# Mutating a minibinder against bacterial tRNA-specific adenosine deaminase

Target sequence: MNSLNPFDLAFTDPAHPFHVHHMETALVEAGTAAQEDEVPVGAVIIHPELGAIGQAHNMREQLKDPTAHAEMIALTQAATALKSWRLEKCILYVTLEPCPMCAGGIVQARVPMVVYGCTDPKAGACHTLYQIASDPRLNHRAEVVGGVLADRCSALLTDFFRRKRELGKK

Starting binder: DEEELEEKLREALKEMGISEERQERFIEDFREIVESARRNGSNGSIEEVFRGILYIARNFYNARPDDDDDDRRR

Here is the predicted structure of the unmutated complex.
Amino acid sequence: MNSLNPFDLAFTDPAHPFHVHHMETALVEAGTAAQEDEVPVGAVIIHPELGAIGQAHNMREQLKDPTAHAEMIALTQAATALKSWRLEKCILYVTLEPCPMCAGGIVQARVPMVVYGCTDPKAGACHTLYQIASDPRLNHRAEVVGGVLADRCSALLTDFFRRKRELGKK
Amino acid sequence: DEEELEEKLREALKEMGISEERQERFIEDFREIVESARRNGSNGSIEEVFRGILYIARNFYNARPDDDDDDRRR
């Protein structure tokens, strides 16, 4: 047992440098989505032995696929890398709170921890509207950490939709 | 001291039964995150990175198989 430091951050603290580091990677993906005229949501899946085995952003418009959220694409990438549908050693980082579809995907993939940036008042399903990823009635419960780099994650979305409104008036 | 914490990290991972080959990924993660924290000016976070890596090794490296064979589901 390591010595205690009364000011140490718990691993579930959104300020923990491990989470900040990987959320910055997810933010880079979100920025790429914005450059591709997609809603700027990015996701990365970290495996303790293999590193980043899923790294994706929203592609709903490009793929013409209503389920092509950053999380869903990243989950498929990670499953392919592991040759398994079970992601039992992984942490999912995503810049926007997962919606009900993606929260369900997290449960189905047995992801033990999901870390999100900003909340989603319209569809958030890990905290805001529902708590699907951590619902004890399901056969898998993920640990949920929210608020990692929340202001930066939120600003990217706000800036994107402001620009879309301005261009759409032309 | 980053080098001192790396040595402590290797010792702890070894005590957990993680092979030297597998230890290298954890050490690479430690270095990358420490460099990221330094660019942000967060000196105290080096020890937090160390403890975070150990937490991952203890709690995620040996994650249990899924319990969906359990009869307690819908």

All structures and binding outcomes here were predicted by computer, and none was measured in an assay.

## F60S

Once F60S was introduced, the binder became a weaker binder in the prediction. In the parent (the best design so far), Phe60 on helix 3 rested against the target's Ile91, Pro112 and Met113. Serine is too small and polar to cover that hydrophobic patch, which probably explains why the variant could not be docked with confidence.

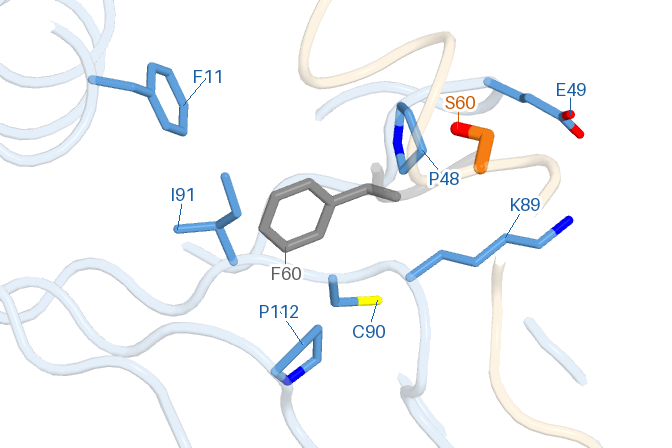
F60S near target Ile91 and Pro112, with the old side chain gray, the new one orange and target residues blue. Dashes in these pictures mark polar contacts in a single prediction; some don't hold up in repeat predictions, and the text doesn't count them.

## E32F and I56N

Introducing E32F and I56N lowered predicted binding and left the pose uncertain. Glu32 on binder helix 2 had only grazed target His21, whereas Ile56 on helix 3 had packed against target Phe11 and Phe18. A polar amide between those rings seemed the likelier problem, though neither mutation was tested alone.

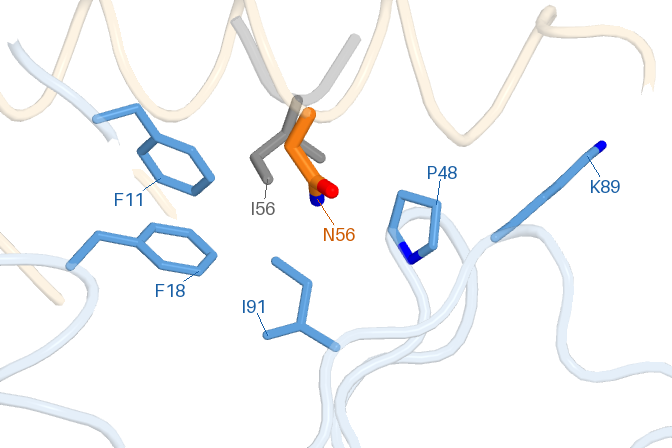
I56N with target Phe11 and Phe18.

## S36M and D68Y

The S36M/D68Y mutant was expected to bind less avidly than the parent. Ser36 on helix 2 had packed against and hydrogen-bonded to target His21, and Asp68 in the binder's tail had formed a salt bridge with target Arg86. Methionine lacks the hydroxyl and tyrosine lacks the charge, so either loss could have mattered. No reliable pose emerged to tell them apart.

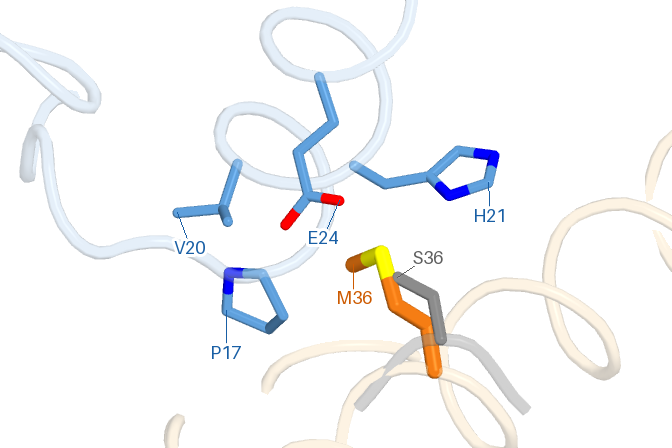
S36M with target Pro17, Val20, His21 and Glu24.

## R74K

The predicted outcome of R74K was no real change in binding. Arg74, the binder's last residue, had just brushed target Leu138, and lysine made no lasting contact. The swap kept the positive charge at a position that seemed to contribute little. The starting design remained the parent.

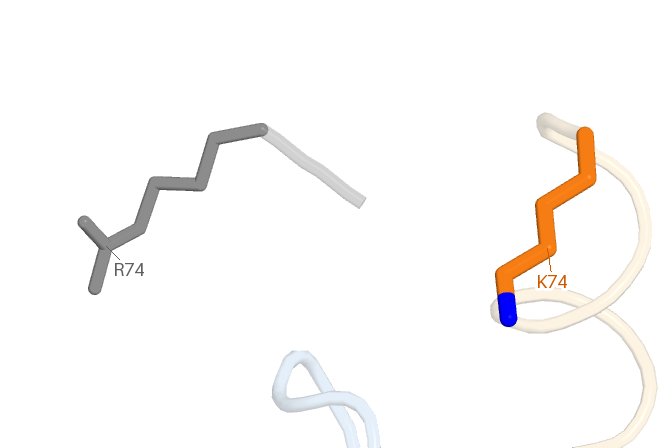
R74K, with the old binder laid onto the new pose and no target residue near enough to draw.

## R74I

With R74I in place, the modelled binder was neither tighter nor weaker. Isoleucine traded the faint touch on target Leu138 for one on Gln108, suggesting that this terminus needed no charge. Elsewhere, binder Tyr61 lost its hydrogen bonds to target Glu49 and Lys89 without an evident net cost. The mutation was not kept.

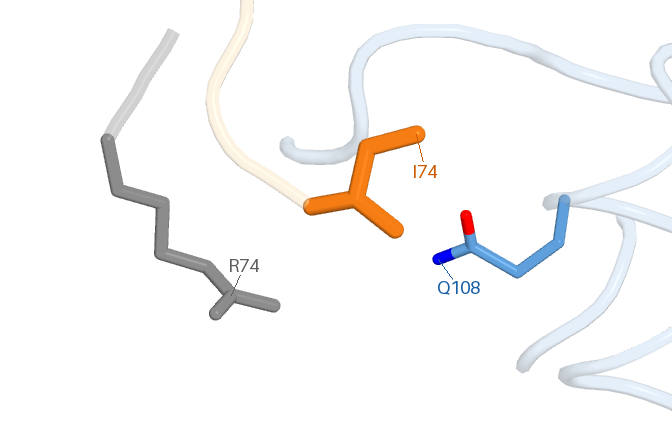
R74I near target Gln108, with the old binder laid onto the new pose.

## N40R

Introducing N40R raised predicted binding. Asn40 on helix 2 had hardly reached target Glu24. Arginine formed a salt bridge with that glutamate and also packed against Val20. Its shape plausibly suited this face of the target helix, since a long aliphatic stem can lie on a hydrophobic residue while the charged tip meets an acid. This variant became the parent.

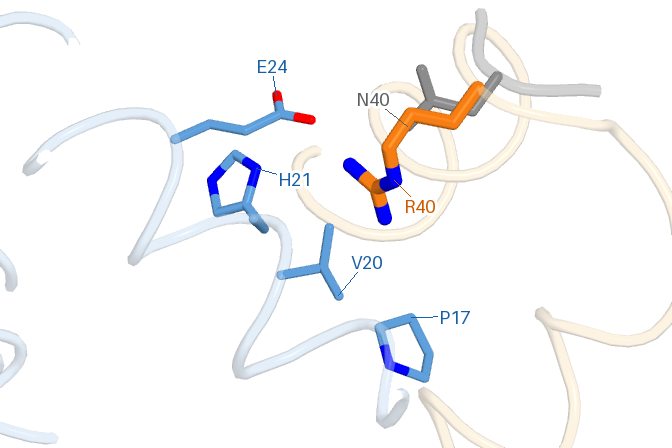
N40R with target Val20 and Glu24.

## E48M

The E48M mutant was predicted to bind much as the parent did. Glu48 on helix 3 had packed on target Pro17 and made a backbone hydrogen bond to His16. Methionine preserved both and added packing on His16, while binder Asp66 lost a hydrogen bond to target His140. The extra hydrophobic contact brought no net benefit, so the parent kept its glutamate.

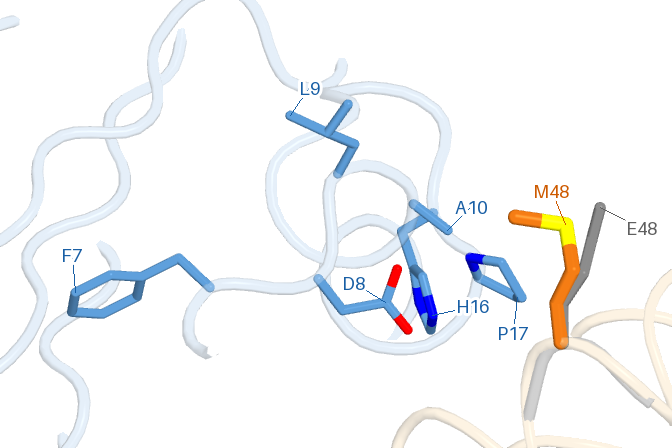
E48M with target His16 and Pro17.

## A12Q and R51Q

The outcome of A12Q with R51Q was a computed gain in binding. Position 12 on binder helix 1 made no steady target contact as either residue. On helix 3, Arg51 had made none either, but Gln51 packed against target Phe7.

That new contact made R51Q the more obvious candidate, although an indirect effect of A12Q could not be excluded. The binder's Asp66 again lost its bond to target His140, so that bond appeared dispensable. Both mutations were carried forward.

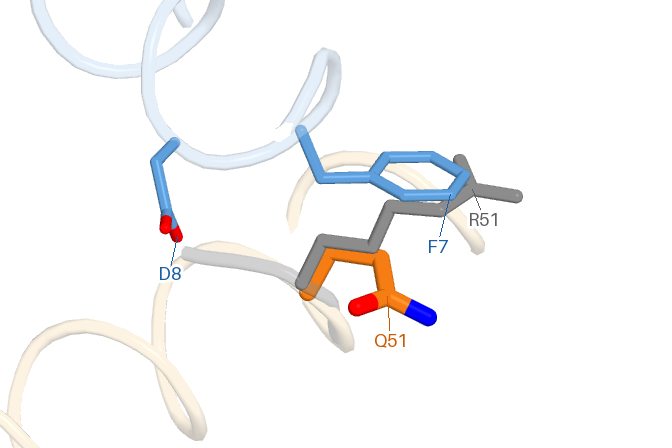
R51Q with target Phe7 and Asp8.

## A63W

Once A63W was introduced, the binder was predicted to hold the target less tightly. Ala63, in the loop after helix 3, had lightly touched target Lys89, and tryptophan packed against Glu88 instead. The contacts alone did not explain the drop, though a bulky indole may have been a poor match for this charged target loop. Alanine stayed.

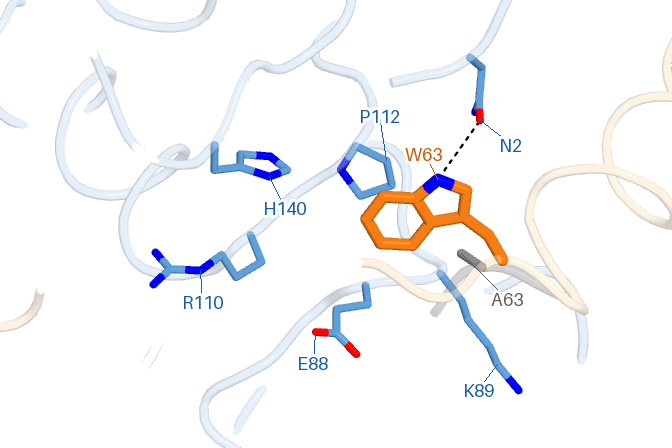
A63W with target Glu88 and Lys89.

## I33A

Introducing I33A sharply lowered predicted binding, and the variant had no dependable pose. Ile33 on helix 2 had nestled against target Pro17, Phe18 and His21. A branched hydrophobic side chain can fill the space among those rings, whereas alanine's methyl group would presumably leave a gap. As a single mutation, this was direct evidence that the modelled interface relied on Ile33.

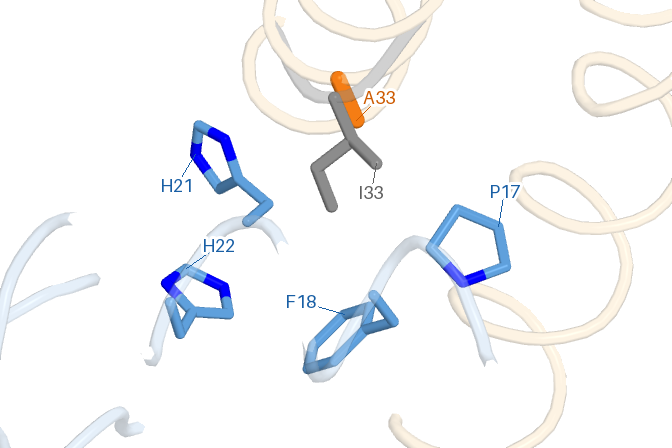
I33A near target Pro17, Phe18 and His21, with the variant laid onto the earlier design's pose.

## E32M and F60M

The E32M/F60M mutant was expected to bind far less avidly than the parent, and its placement on the target was unresolved. Binder Glu32 had been marginal against target His21, while Phe60 had covered target Ile91, Pro112 and Met113. Taken with F60S, this suggested that the patch preferred a rigid aromatic ring even to a flexible hydrophobic chain. However, E32M may have shared the blame.

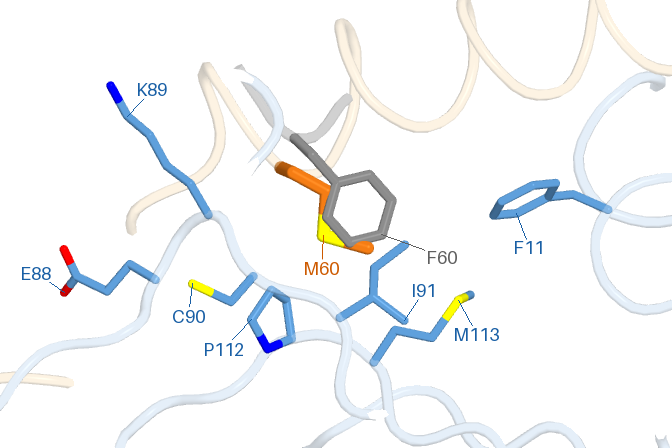
F60M with target Ile91, Pro112 and Met113.

## R73E

The modelled outcome of R73E was essentially unchanged binding. Arg73 in the tail had skimmed target Asn139. Glutamate hydrogen-bonded to that residue and formed a salt bridge with target Arg110. The charges matched, but exposed pairs on a flexible tail may barely repay the cost of shedding water and fixing the chain. The mutation was not retained.

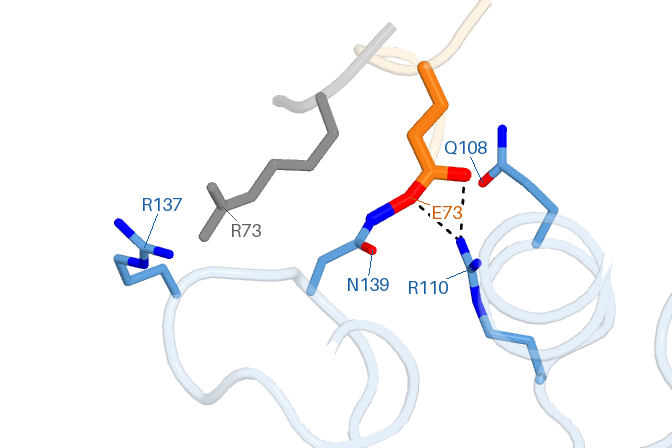
R73E with target Arg110 and Asn139.

## E48Q

Once E48Q was introduced, the binder became a tighter binder in the model. Gln48 kept the backbone hydrogen bond to target His16 and the packing on Pro17, and also reached target Leu9.

Removing the negative charge was probably not the whole story, because methionine had done that without benefit, albeit in an earlier parent. A neutral but polar side chain may have suited this site best. E48Q joined the parent.

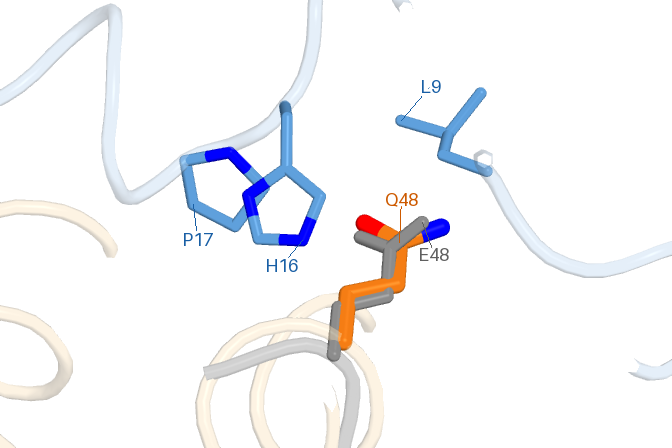
E48Q with target Leu9, His16 and Pro17.

## R22M

Introducing R22M strengthened predicted binding. Arg22 on helix 2 had both packed against and formed a salt bridge with target Glu49. Methionine retained only the packing, while binder Tyr61 regained a backbone hydrogen bond to target Lys89. The salt bridge was apparently expendable, and the binder may have seated slightly differently without it, but the contacts did not fully explain the gain. This became the new parent.

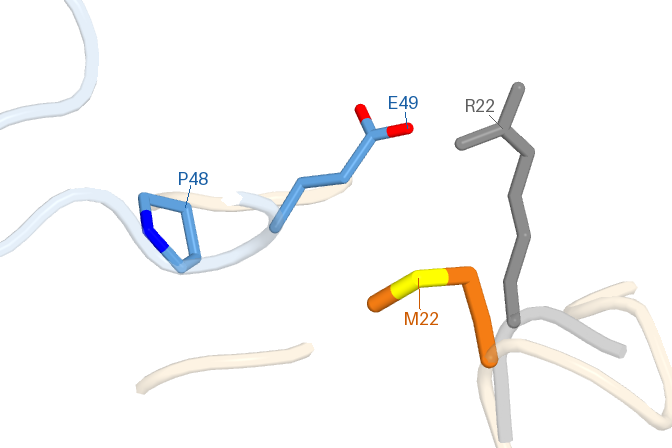
R22M with target Pro48 and Glu49.

## P65D

The P65D mutant was predicted to bind about as well as the parent. Pro65 in the tail had made a glancing contact with target Glu88, and aspartate put a like charge near that glutamate. Any repulsion seemed minor, perhaps because water screened it or the tail could adjust. Proline was retained.

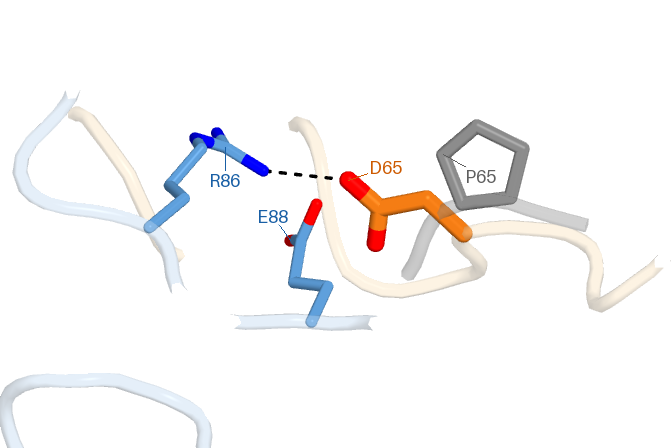
P65D with target Arg86 and Glu88.

## G44N

The outcome of G44N was no appreciable shift in computed binding. Neither glycine nor asparagine at this position on binder helix 3 contacted the target consistently, so the added amide apparently had nothing to engage. The parent stayed as it was.

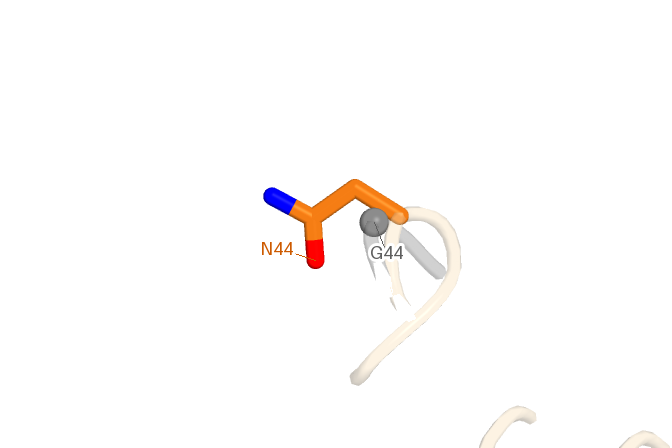
G44N, with no target residue close enough to draw.

## D29L and I33A

Once D29L and I33A were introduced, the binder became a much weaker predicted binder, with no trustworthy pose. Asp29 on helix 2 had lacked a stable target contact, while Ile33 had packed on target Pro17, Phe18 and His21. I33A had already caused a large loss alone and was probably sufficient here. Leucine one helical turn away did not rescue it, and its own effect remained unknown.

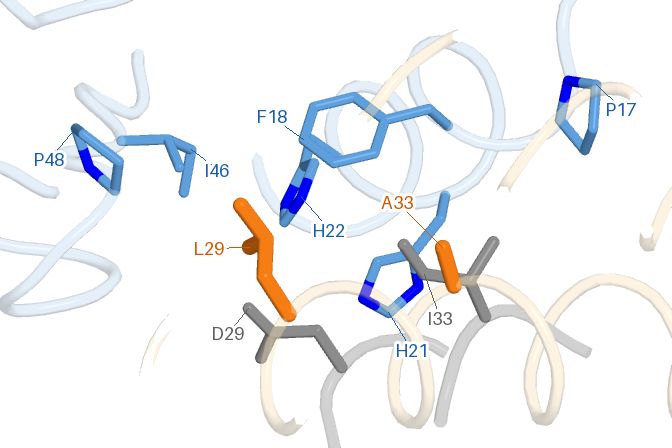
D29L and I33A with target Pro17, Phe18, His21 and Pro48.

## The final design

The best design was the parent established by R22M, carrying A12Q, R22M, N40R, E48Q and R51Q. It was predicted to bind far better than the starting binder, with a confidently modelled interface.

Final binder: DEEELEEKLREQLKEMGISEEMQERFIEDFREIVESARRRGSNGSIEQVFQGILYIARNFYNARPDDDDDDRRR

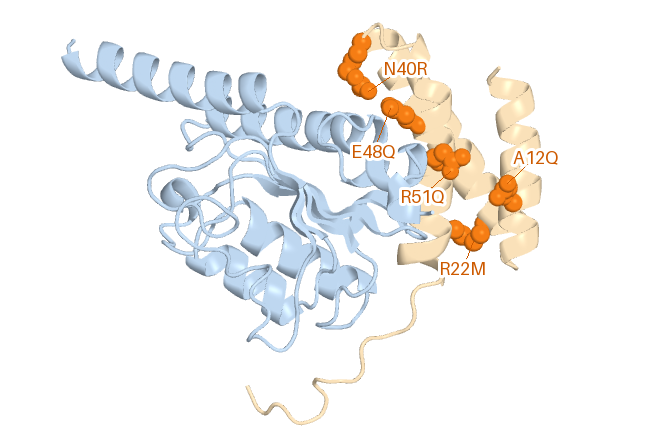
The final complex, with the target pale blue, the binder pale orange and side chains that differ from the start as orange spheres.

## What the predictions favored

The predictions favored a hydrophobic core presented by binder helices 2 and 3. Ile33 needed its bulk against target Pro17, Phe18 and His21, and Phe60 appeared to need a large, probably aromatic side chain against Ile91, Pro112 and Met113. Binder Ile56 on target Phe11 and Phe18, and Ser36 hydrogen-bonded to target His21, also looked worth preserving, though both were changed only in double mutants. Binder Val49, Ile53, Tyr55 and Tyr61 added packing but were never varied.

Around that core, the predictions favored arginine at binder position 40 for target Val20 and Glu24, glutamine at 48 beside target His16 and Pro17, and methionine at 22 against target Glu49. Glutamine at 51 was favored too, but only tested together with A12Q.

The changes to avoid were shrinking the core residues or making them polar, and placing tryptophan at binder position 63. Substitutions at tail positions 65, 73 and 74 made little predicted difference, even when one added a salt bridge.